Reshaping a minibinder against a bacterial thioesterase domain-containing protein

The starting design is a 93-residue minibinder that rests its second and fourth helices against the strands and an adjoining loop of a bacterial thioesterase domain-containing protein. All structures here are predictions, and each verdict on binding is calculated from them rather than measured.

Target sequence: MNDTSVPEGFKPIKRLAAFMEMLGPIYVKTVGKSHIVALRIDEKHLNIAGIAHGGMLVTLADSALGINLSYHDEPPRRLVTVNLSTDFLQPAKLGDWIEAHVTVQRMGIHLAFASCNLMCGTKHVLRASGVFAVLQAGSTIPSKERFDG

Starting binder sequence: MTVEEMIDEASAVFEEILARRRREEGSSPAAEKFLREVFQDVADEFRDQAGSPRAQEKLRQALAEVKALLAAGENDPREVLRALLRGAQEGMR

A model of the two together, with the target as the first chain:
Amino acid sequence: MNDTSVPEGFKPIKRLAAFMEMLGPIYVKTVGKSHIVALRIDEKHLNIAGIAHGGMLVTLADSALGINLSYHDEPPRRLVTVNLSTDFLQPAKLGDWIEAHVTVQRMGIHLAFASCNLMCGTKHVLRASGVFAVLQAGSTIPSKERFDG
Amino acid sequence: MTVEEMIDEASAVFEEILARRRREEGSSPAAEKFLREVFQDVADEFRDQAGSPRAQEKLRQALAEVKALLAAGENDPREVLRALLRGAQEGMR
């Protein structure tokens, strides 16, 4: 690994599902109401060409969208992905620190809308837009399951 | 045509397809309420995008698509919602 440093303010996410654990460690930095989700590209994230696997980048974007939408309001809401559209803009390489920056467009009654940019410094790696279904009443995230403990 | 006028026309198409569904296959008030709330979510997203020429064009295209569904005898309001949702998502890009 070329760089193991974690930028200031980022903390590892404590409650990752098994799939995300395989991609981890995954970090979050909360700034106001925004949750910047990040990881460092490691050898396990690379495709055969030696750059970050596109599907892994899409997974990071989907997770960042879900976290920001779920925690947009109190209590946090459970969501499921309905549609995810992505544009791959520039490659990410071994050692790159990738940050997912989300903009919440709207939290509706049943649908939520958001966009996401994956950035390495000023390098714009991926752009995504997502539509999520907001699960019904009683589908809130209890304190013990929250990503931040 | 303004975004609000296009939303009003899309609403009229949606309601007509709901009524067709009710006549041809039945529906419950709860199912119709859910579908209207989904329509409201998509309409509100288009309103949020109203300042974007791209979003206006995507709404216009979606409106044409849902009018064609009505003309073709469509009775599933979810097809109207799918077309509108595609337009709203493309308008975010």
């Amino acid at each position: 690994m070329n760089d193991t440093s974690v930028p200031e303010g980022f903390k590892p996410i404590k409650r990752l599902a098994a799939f995300m654990e395989m991609l981890g460690p995954i970090y979050v930095k909360t700034v106001g109401k925004s949750h910047i989700v990040a990881l460092r590209i490691d050898e396990k994230h690379l495709n055969i060409a030696g750059i970050a696997h596109g599907g892994m980048l899409v997974t990071l974007a989907d997770s960042a969208l879900g976290i920001n939408l779920s925690y947009h309001d109190e209590p946090p809401r459970r969501l499921v992905t309905v549609n995810l559209s992505t544009d791959f803009l520039q490659p990410a390489k071994l050692g790159d620190w990738i940050e997912a920056h989300v903009t919440v467009q709207r939290m509706g009654i049943h649908l939520a809308f958001a966009s996401c940019n994956l950035m390495c410094g000023t390098k714009h790696v991926l752009r995504a837009s997502g539509v999520f279904a907001v699960l019904q009443a009683g589908s809130t995230i209890p304190s013990k399951e929250r990503f931040d403990g | 045509m303004t975004v609000e006028e296009m939303i009003d026309e899309a609403s009229a198409v949606f309601e007509e397809i709901l009524a067709r569904r009710r006549r041809e296959e039945g529906s419950s008030p709860a199912a119709e309420k859910f579908l209207r709330e989904v329509f409201q979510d998509v309409a509100d997203e288009f309103r949020d995008q109203a300042g974007s020429p791209r979003a206006q064009e995507k709404l216009r295209q979606a409106l044409a698509e849902v009018k064609a569904l009505l003309a073709a005898g469509e009775n599933d309001p979810r097809e109207v919602l799918r077309a509108l949702l595609r337009g709203a998502q493309e308008g975010m890009r």

On binder helix 2, Phe34, Glu37, Val38 and Asp41 meet the target stretch from Gly108 to Leu111. Further along, binder Asp44 and Asp48 form salt bridges with target Arg106, and binder Glu45 lies against target Phe113. Helix 4 lays Leu85, Gln89 and Met92 across the target's strands, and the binder's last residue, Arg93, reaches target Ser85 and Asp87. Every mutation below is in the binder, and each step is built on and compared with the running best.

Step 1. Leu85His ranks worse. On helix 4, leucine touches target Leu111, Phe113 and Val131, whereas histidine loses Phe113. Its polar ring is probably a poorer match for this hydrophobic patch, and the starting design remains the running best.

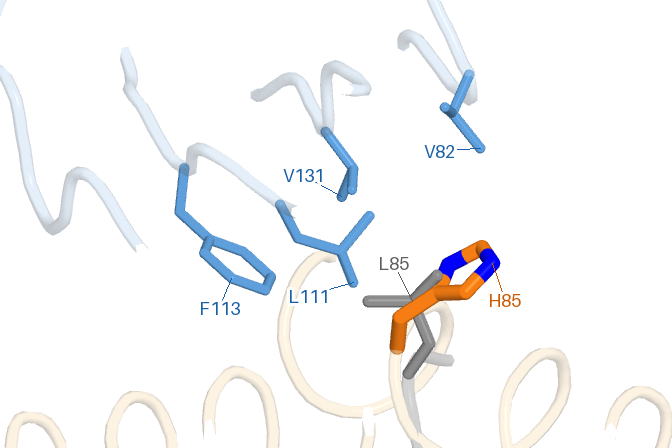
Leu85His near target Leu111, Phe113 and Val131, with the old side chain gray, the new one orange and target residues blue. These views use one predicted model apiece and draw its polar contacts as dashes; a bond that most other predictions lack is treated as absent in the text.

Step 2. Glu37Arg is strongly disfavored by the calculation. The glutamate on helix 2 rests against target Ile109 and hydrogen-bonds to His110. With arginine the binder cannot be placed reliably, so there are no new contacts to interpret. A longer, positive side chain may be a poor partner for the histidine, and Glu37 stays.

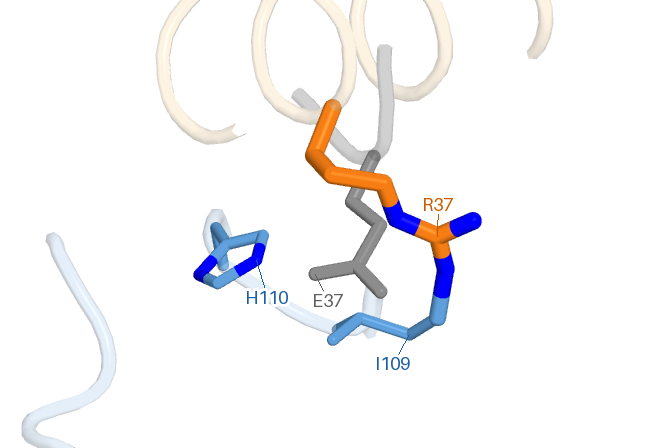
Glu37Arg beside target Ile109 and His110.

Step 3. Glu45Phe is predicted to stabilize the complex. This helix 2 position gives up a hydrogen bond to target Gln105 but still touches that residue and Phe113. Binder Ala88 also comes into contact with Phe113, while Leu85 and Gln89 lose Val131. An aromatic ring likely suits the target's phenylalanine better than a charged group that prefers water. This design becomes the running best.

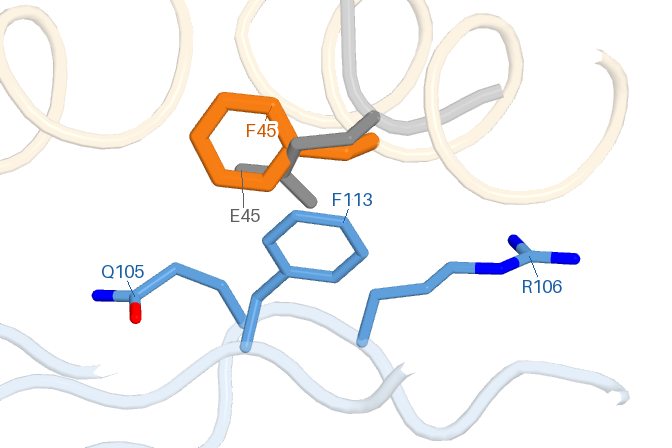
Glu45Phe with target Gln105, Arg106 and Phe113.

Step 4. Leu85Ile leaves the ranking about level. Leucine now contacts target Leu111 and Phe113, and isoleucine keeps the former while exchanging the latter for Val131. Trading one hydrophobic neighbor for another appears to be an even swap, so the mutation is not carried forward.

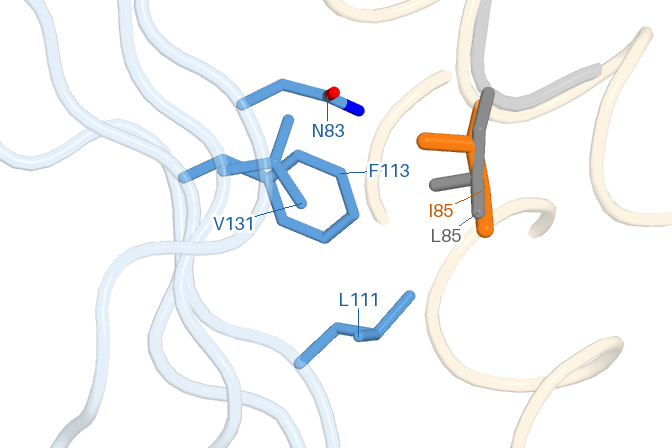
Leu85Ile among target Asn83, Leu111, Phe113 and Val131.

Step 5. Gln89Ala makes little difference to the calculation. The glutamine on helix 4 lies against target Asn83 and Ser85 and hydrogen-bonds to Ser129. Alanine has only a backbone hydrogen bond to Ser129, while binder Gln49 gains a bond to target Gln105. The long polar side chain seems dispensable, but the running best is unchanged.

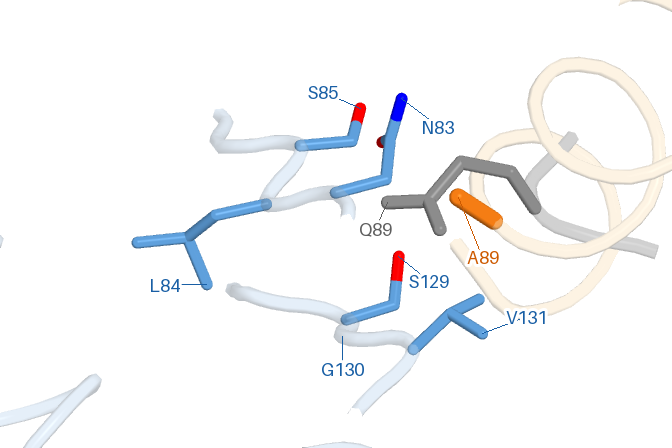
Gln89Ala near target Asn83, Ser85 and Ser129.

Step 6. Together, Glu37Asn and Phe45Val rank far worse. The original residues link helix 2 to target Ile109, His110, Gln105 and Phe113, and the mutant yields no trustworthy binding arrangement. Losing the charge at 37 or the broad ring at 45 could each be costly, but their effects cannot be separated. Neither mutation is kept.

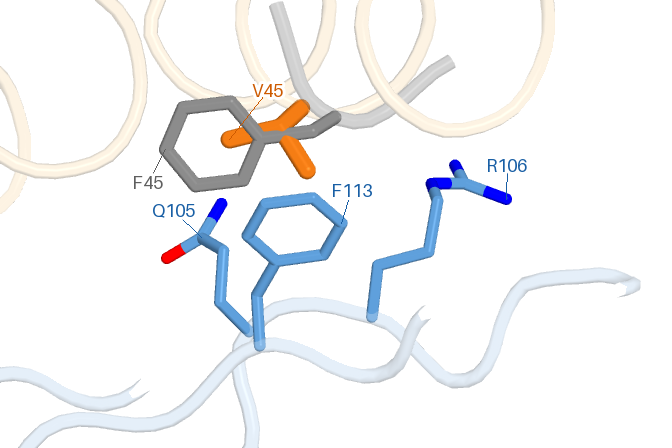
Phe45Val with target Gln105, Arg106 and Phe113.

Step 7. Asp48Glu with Leu85Lys is predicted to destabilize the complex greatly. Glutamate preserves the salt bridge to target Arg106, while lysine keeps Leu111 but loses Phe113. A charge in the hydrophobic patch is the likelier cause, in line with the histidine result, although lysine is not tested alone. Both mutations are discarded.

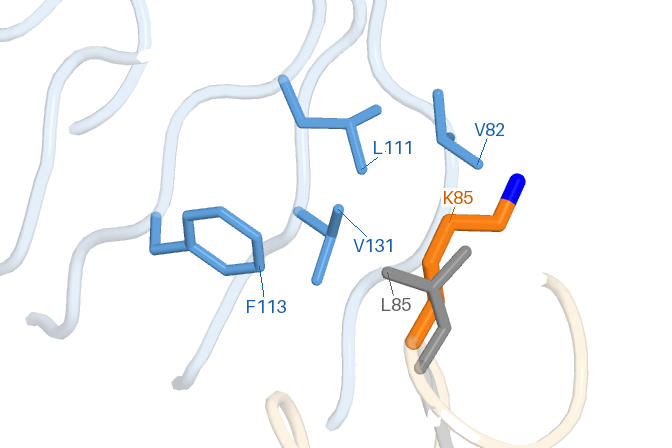
Leu85Lys near target Val82, Leu111, Phe113 and Val131.

Step 8. The calculation heavily disfavors Glu37Tyr combined with Arg93Glu. Tyrosine touches target Ile109 and His110 but lacks the glutamate's hydrogen bond. At the binder's tip, Glu93 loses the hydrogen bond to target Ser85 and the salt bridge to Asp87, and merely grazes Gln105, Ser115 and Arg127. Repulsion from Asp87 is plausible, but either mutation could explain the drop, and neither is retained.

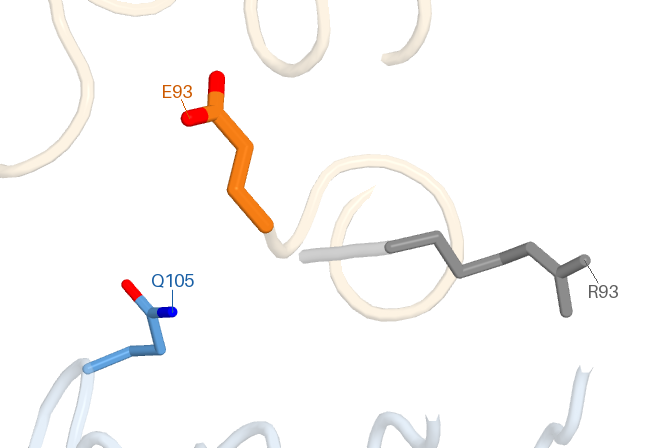
Arg93Glu with target Gln105, the old binder being overlaid on the new pose.

Step 9. Asp44Pro plus Phe45Tyr ranks much worse. Proline still touches target Arg106 but cannot form a salt bridge, and it tends to distort helices. Tyrosine keeps Gln105 but loses Phe113, and binder Asp41 and Leu85 both lose target Leu111. A disturbed helix 2, the added hydroxyl or both may be responsible, and the running best stands.

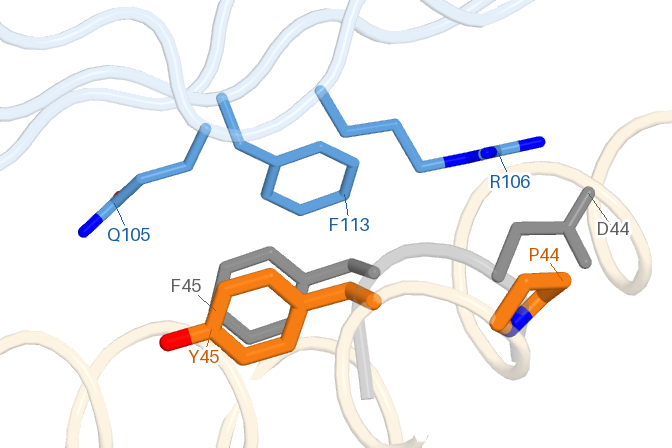
Asp44Pro and Phe45Tyr beside target Gln105, Arg106 and Phe113.

Step 10. Arg93Lys is roughly neutral in the calculation. Like arginine, lysine hydrogen-bonds to target Ser85 and forms a salt bridge with Asp87. This suggests that either long, positive side chain can serve here. With no clear gain, Arg93 stays.

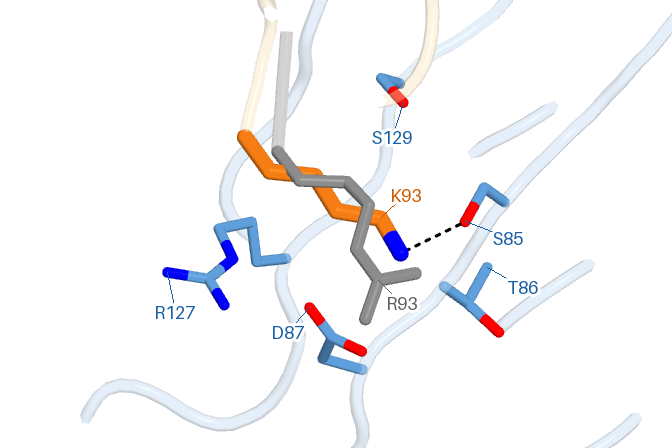
Arg93Lys near target Ser85, Asp87 and Arg127.

Step 11. Val42Leu together with Gln89Ala is favored by the calculation. On helix 2, valine hardly reaches target Leu111 and Phe113, whereas the longer leucine settles against both. Ala89 again gives up the glutamine's side-chain contacts and has a backbone hydrogen bond to Ser129, and binder Gln49 again bonds to target Gln105. Because Gln89Ala alone was neutral on the same running best, the gain probably comes from leucine filling space over the hydrophobic patch. Both mutations are carried forward.

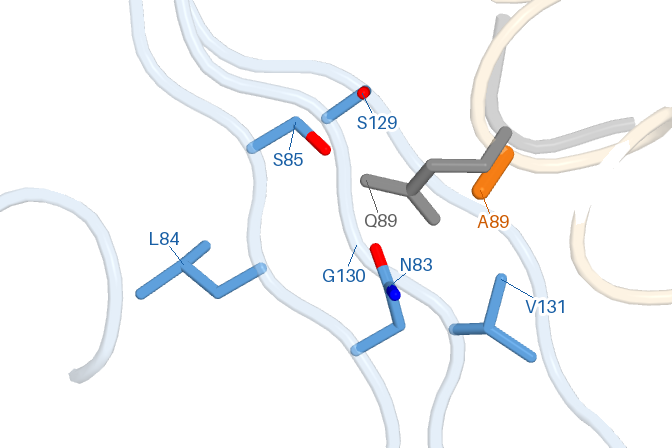
Gln89Ala with target Asn83, Ser85, Ser129 and Val131.

Step 12. The pairing of Leu85Ile and Gly87Ala ranks better. In the current design, Leu85 touches target Val82 and Val131, and isoleucine adds Asn83 and Leu111. Binder position 87 makes no persistent target contact before or after, though alanine generally supports a helix better than glycine. Isoleucine was neutral in an earlier setting, so the gain could reflect its new surroundings, a steadier helix 4 or both. The pair enters the running best.

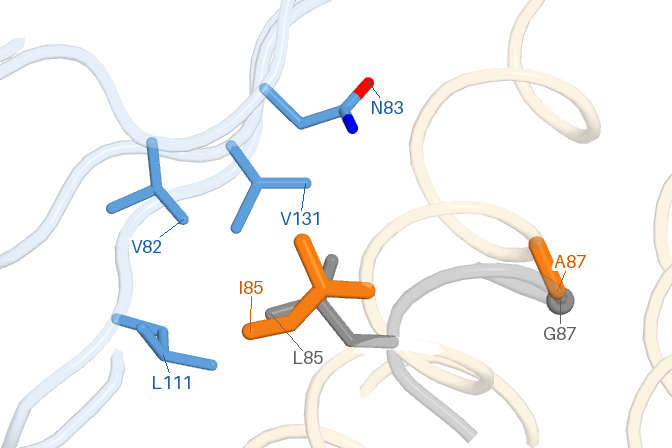
Leu85Ile and Gly87Ala, shown with target Val82, Asn83, Leu111 and Val131.

Step 13. With Asp41Glu, the predicted stability hardly moves. Aspartate on helix 2 hydrogen-bonds to the backbone of target Ile109, His110 and Leu111. Glutamate preserves these bonds, though its packing shifts from Leu111 to His110. The loop seems to accept a carboxylate on either length of side chain, and Asp41 is retained.

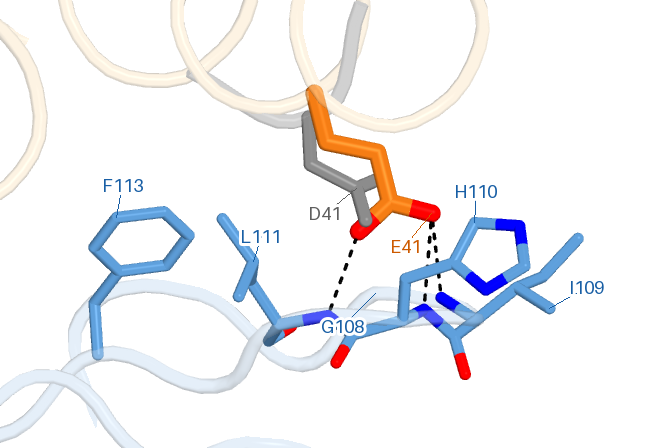
Asp41Glu against the target stretch from Gly108 to Leu111.

Step 14. Asp41Met is predicted to destabilize the complex severely. Methionine lies along target Gly108, Ile109, His110 and Leu111 but makes none of the aspartate's hydrogen bonds, and binder Ile85 loses Asn83 and Leu111. The loop's backbone NH groups probably need an acceptor such as a carboxylate, which nonpolar contact cannot replace. The mutation is dropped.

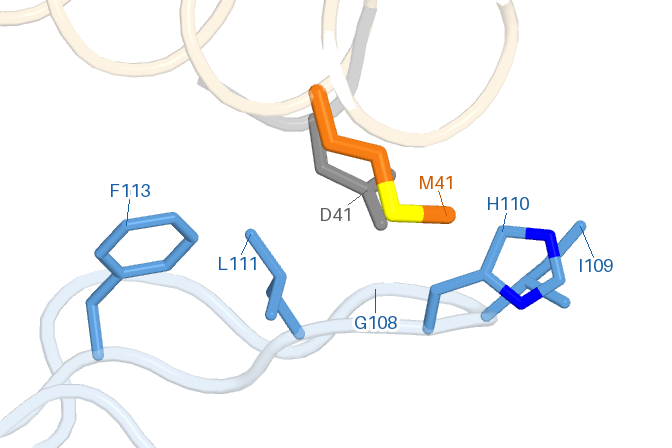
Asp41Met beside target Gly108, Ile109, His110 and Leu111.

Step 15. Asp44Asn ranks about the same. Asparagine stays against target Arg106 but gives up the salt bridge. That bridge appears to add little, perhaps because binder Asp48 also pairs with the arginine. The running best keeps Asp44.

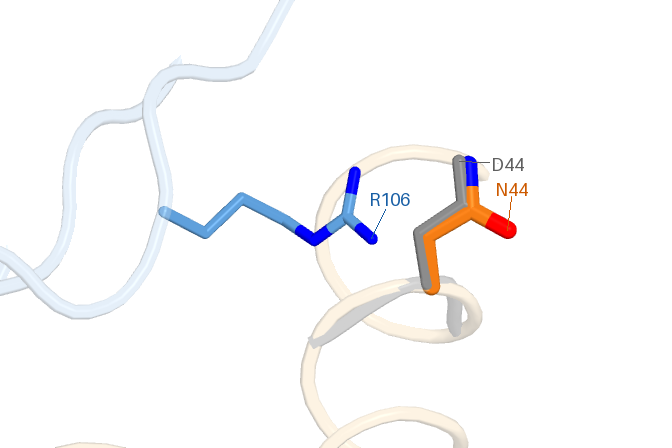
Asp44Asn next to target Arg106.

The best design overall is the one from step 12, carrying Val42Leu, Glu45Phe, Leu85Ile, Gly87Ala and Gln89Ala. It ranks far better than the start, and its interface is predicted with confidence.

Final binder sequence: MTVEEMIDEASAVFEEILARRRREEGSSPAAEKFLREVFQDLADFFRDQAGSPRAQEKLRQALAEVKALLAAGENDPREVLRALIRAAAEGMR

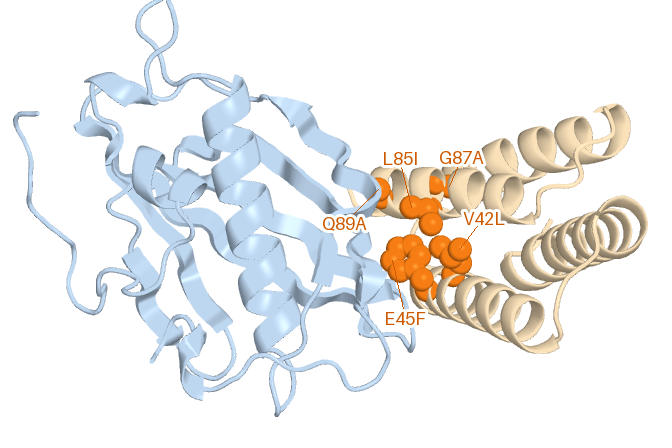
The whole final complex, with the target pale blue, the binder pale orange and the side chains that differ from the start as orange spheres.

For this target, the predictions favor a hydrophobic center with well-placed polar anchors around it. Binder Leu42, Phe45, Ile85, Ala88 and Met92 cover the surface formed by target Val82, Leu111, Phe113 and Val131. Position 45 does well with phenylalanine, and position 85 with isoleucine or leucine, while alanine suffices at 89.

Around that center, the predictions favor aspartate or glutamate at binder position 41 to hold the target's loop backbone, and glutamate at 37 beside target His110. They also support keeping an acid at 48 for target Arg106 and arginine or lysine at 93 for target Asp87, while position 44 tolerates neutral asparagine. The changes to avoid are methionine at 41, arginine at 37 and histidine at 85. Lysine at 85, proline at 44, glutamate at 93, valine or tyrosine at 45, and asparagine or tyrosine at 37 are also suspect, though each is disfavored only as part of a pair.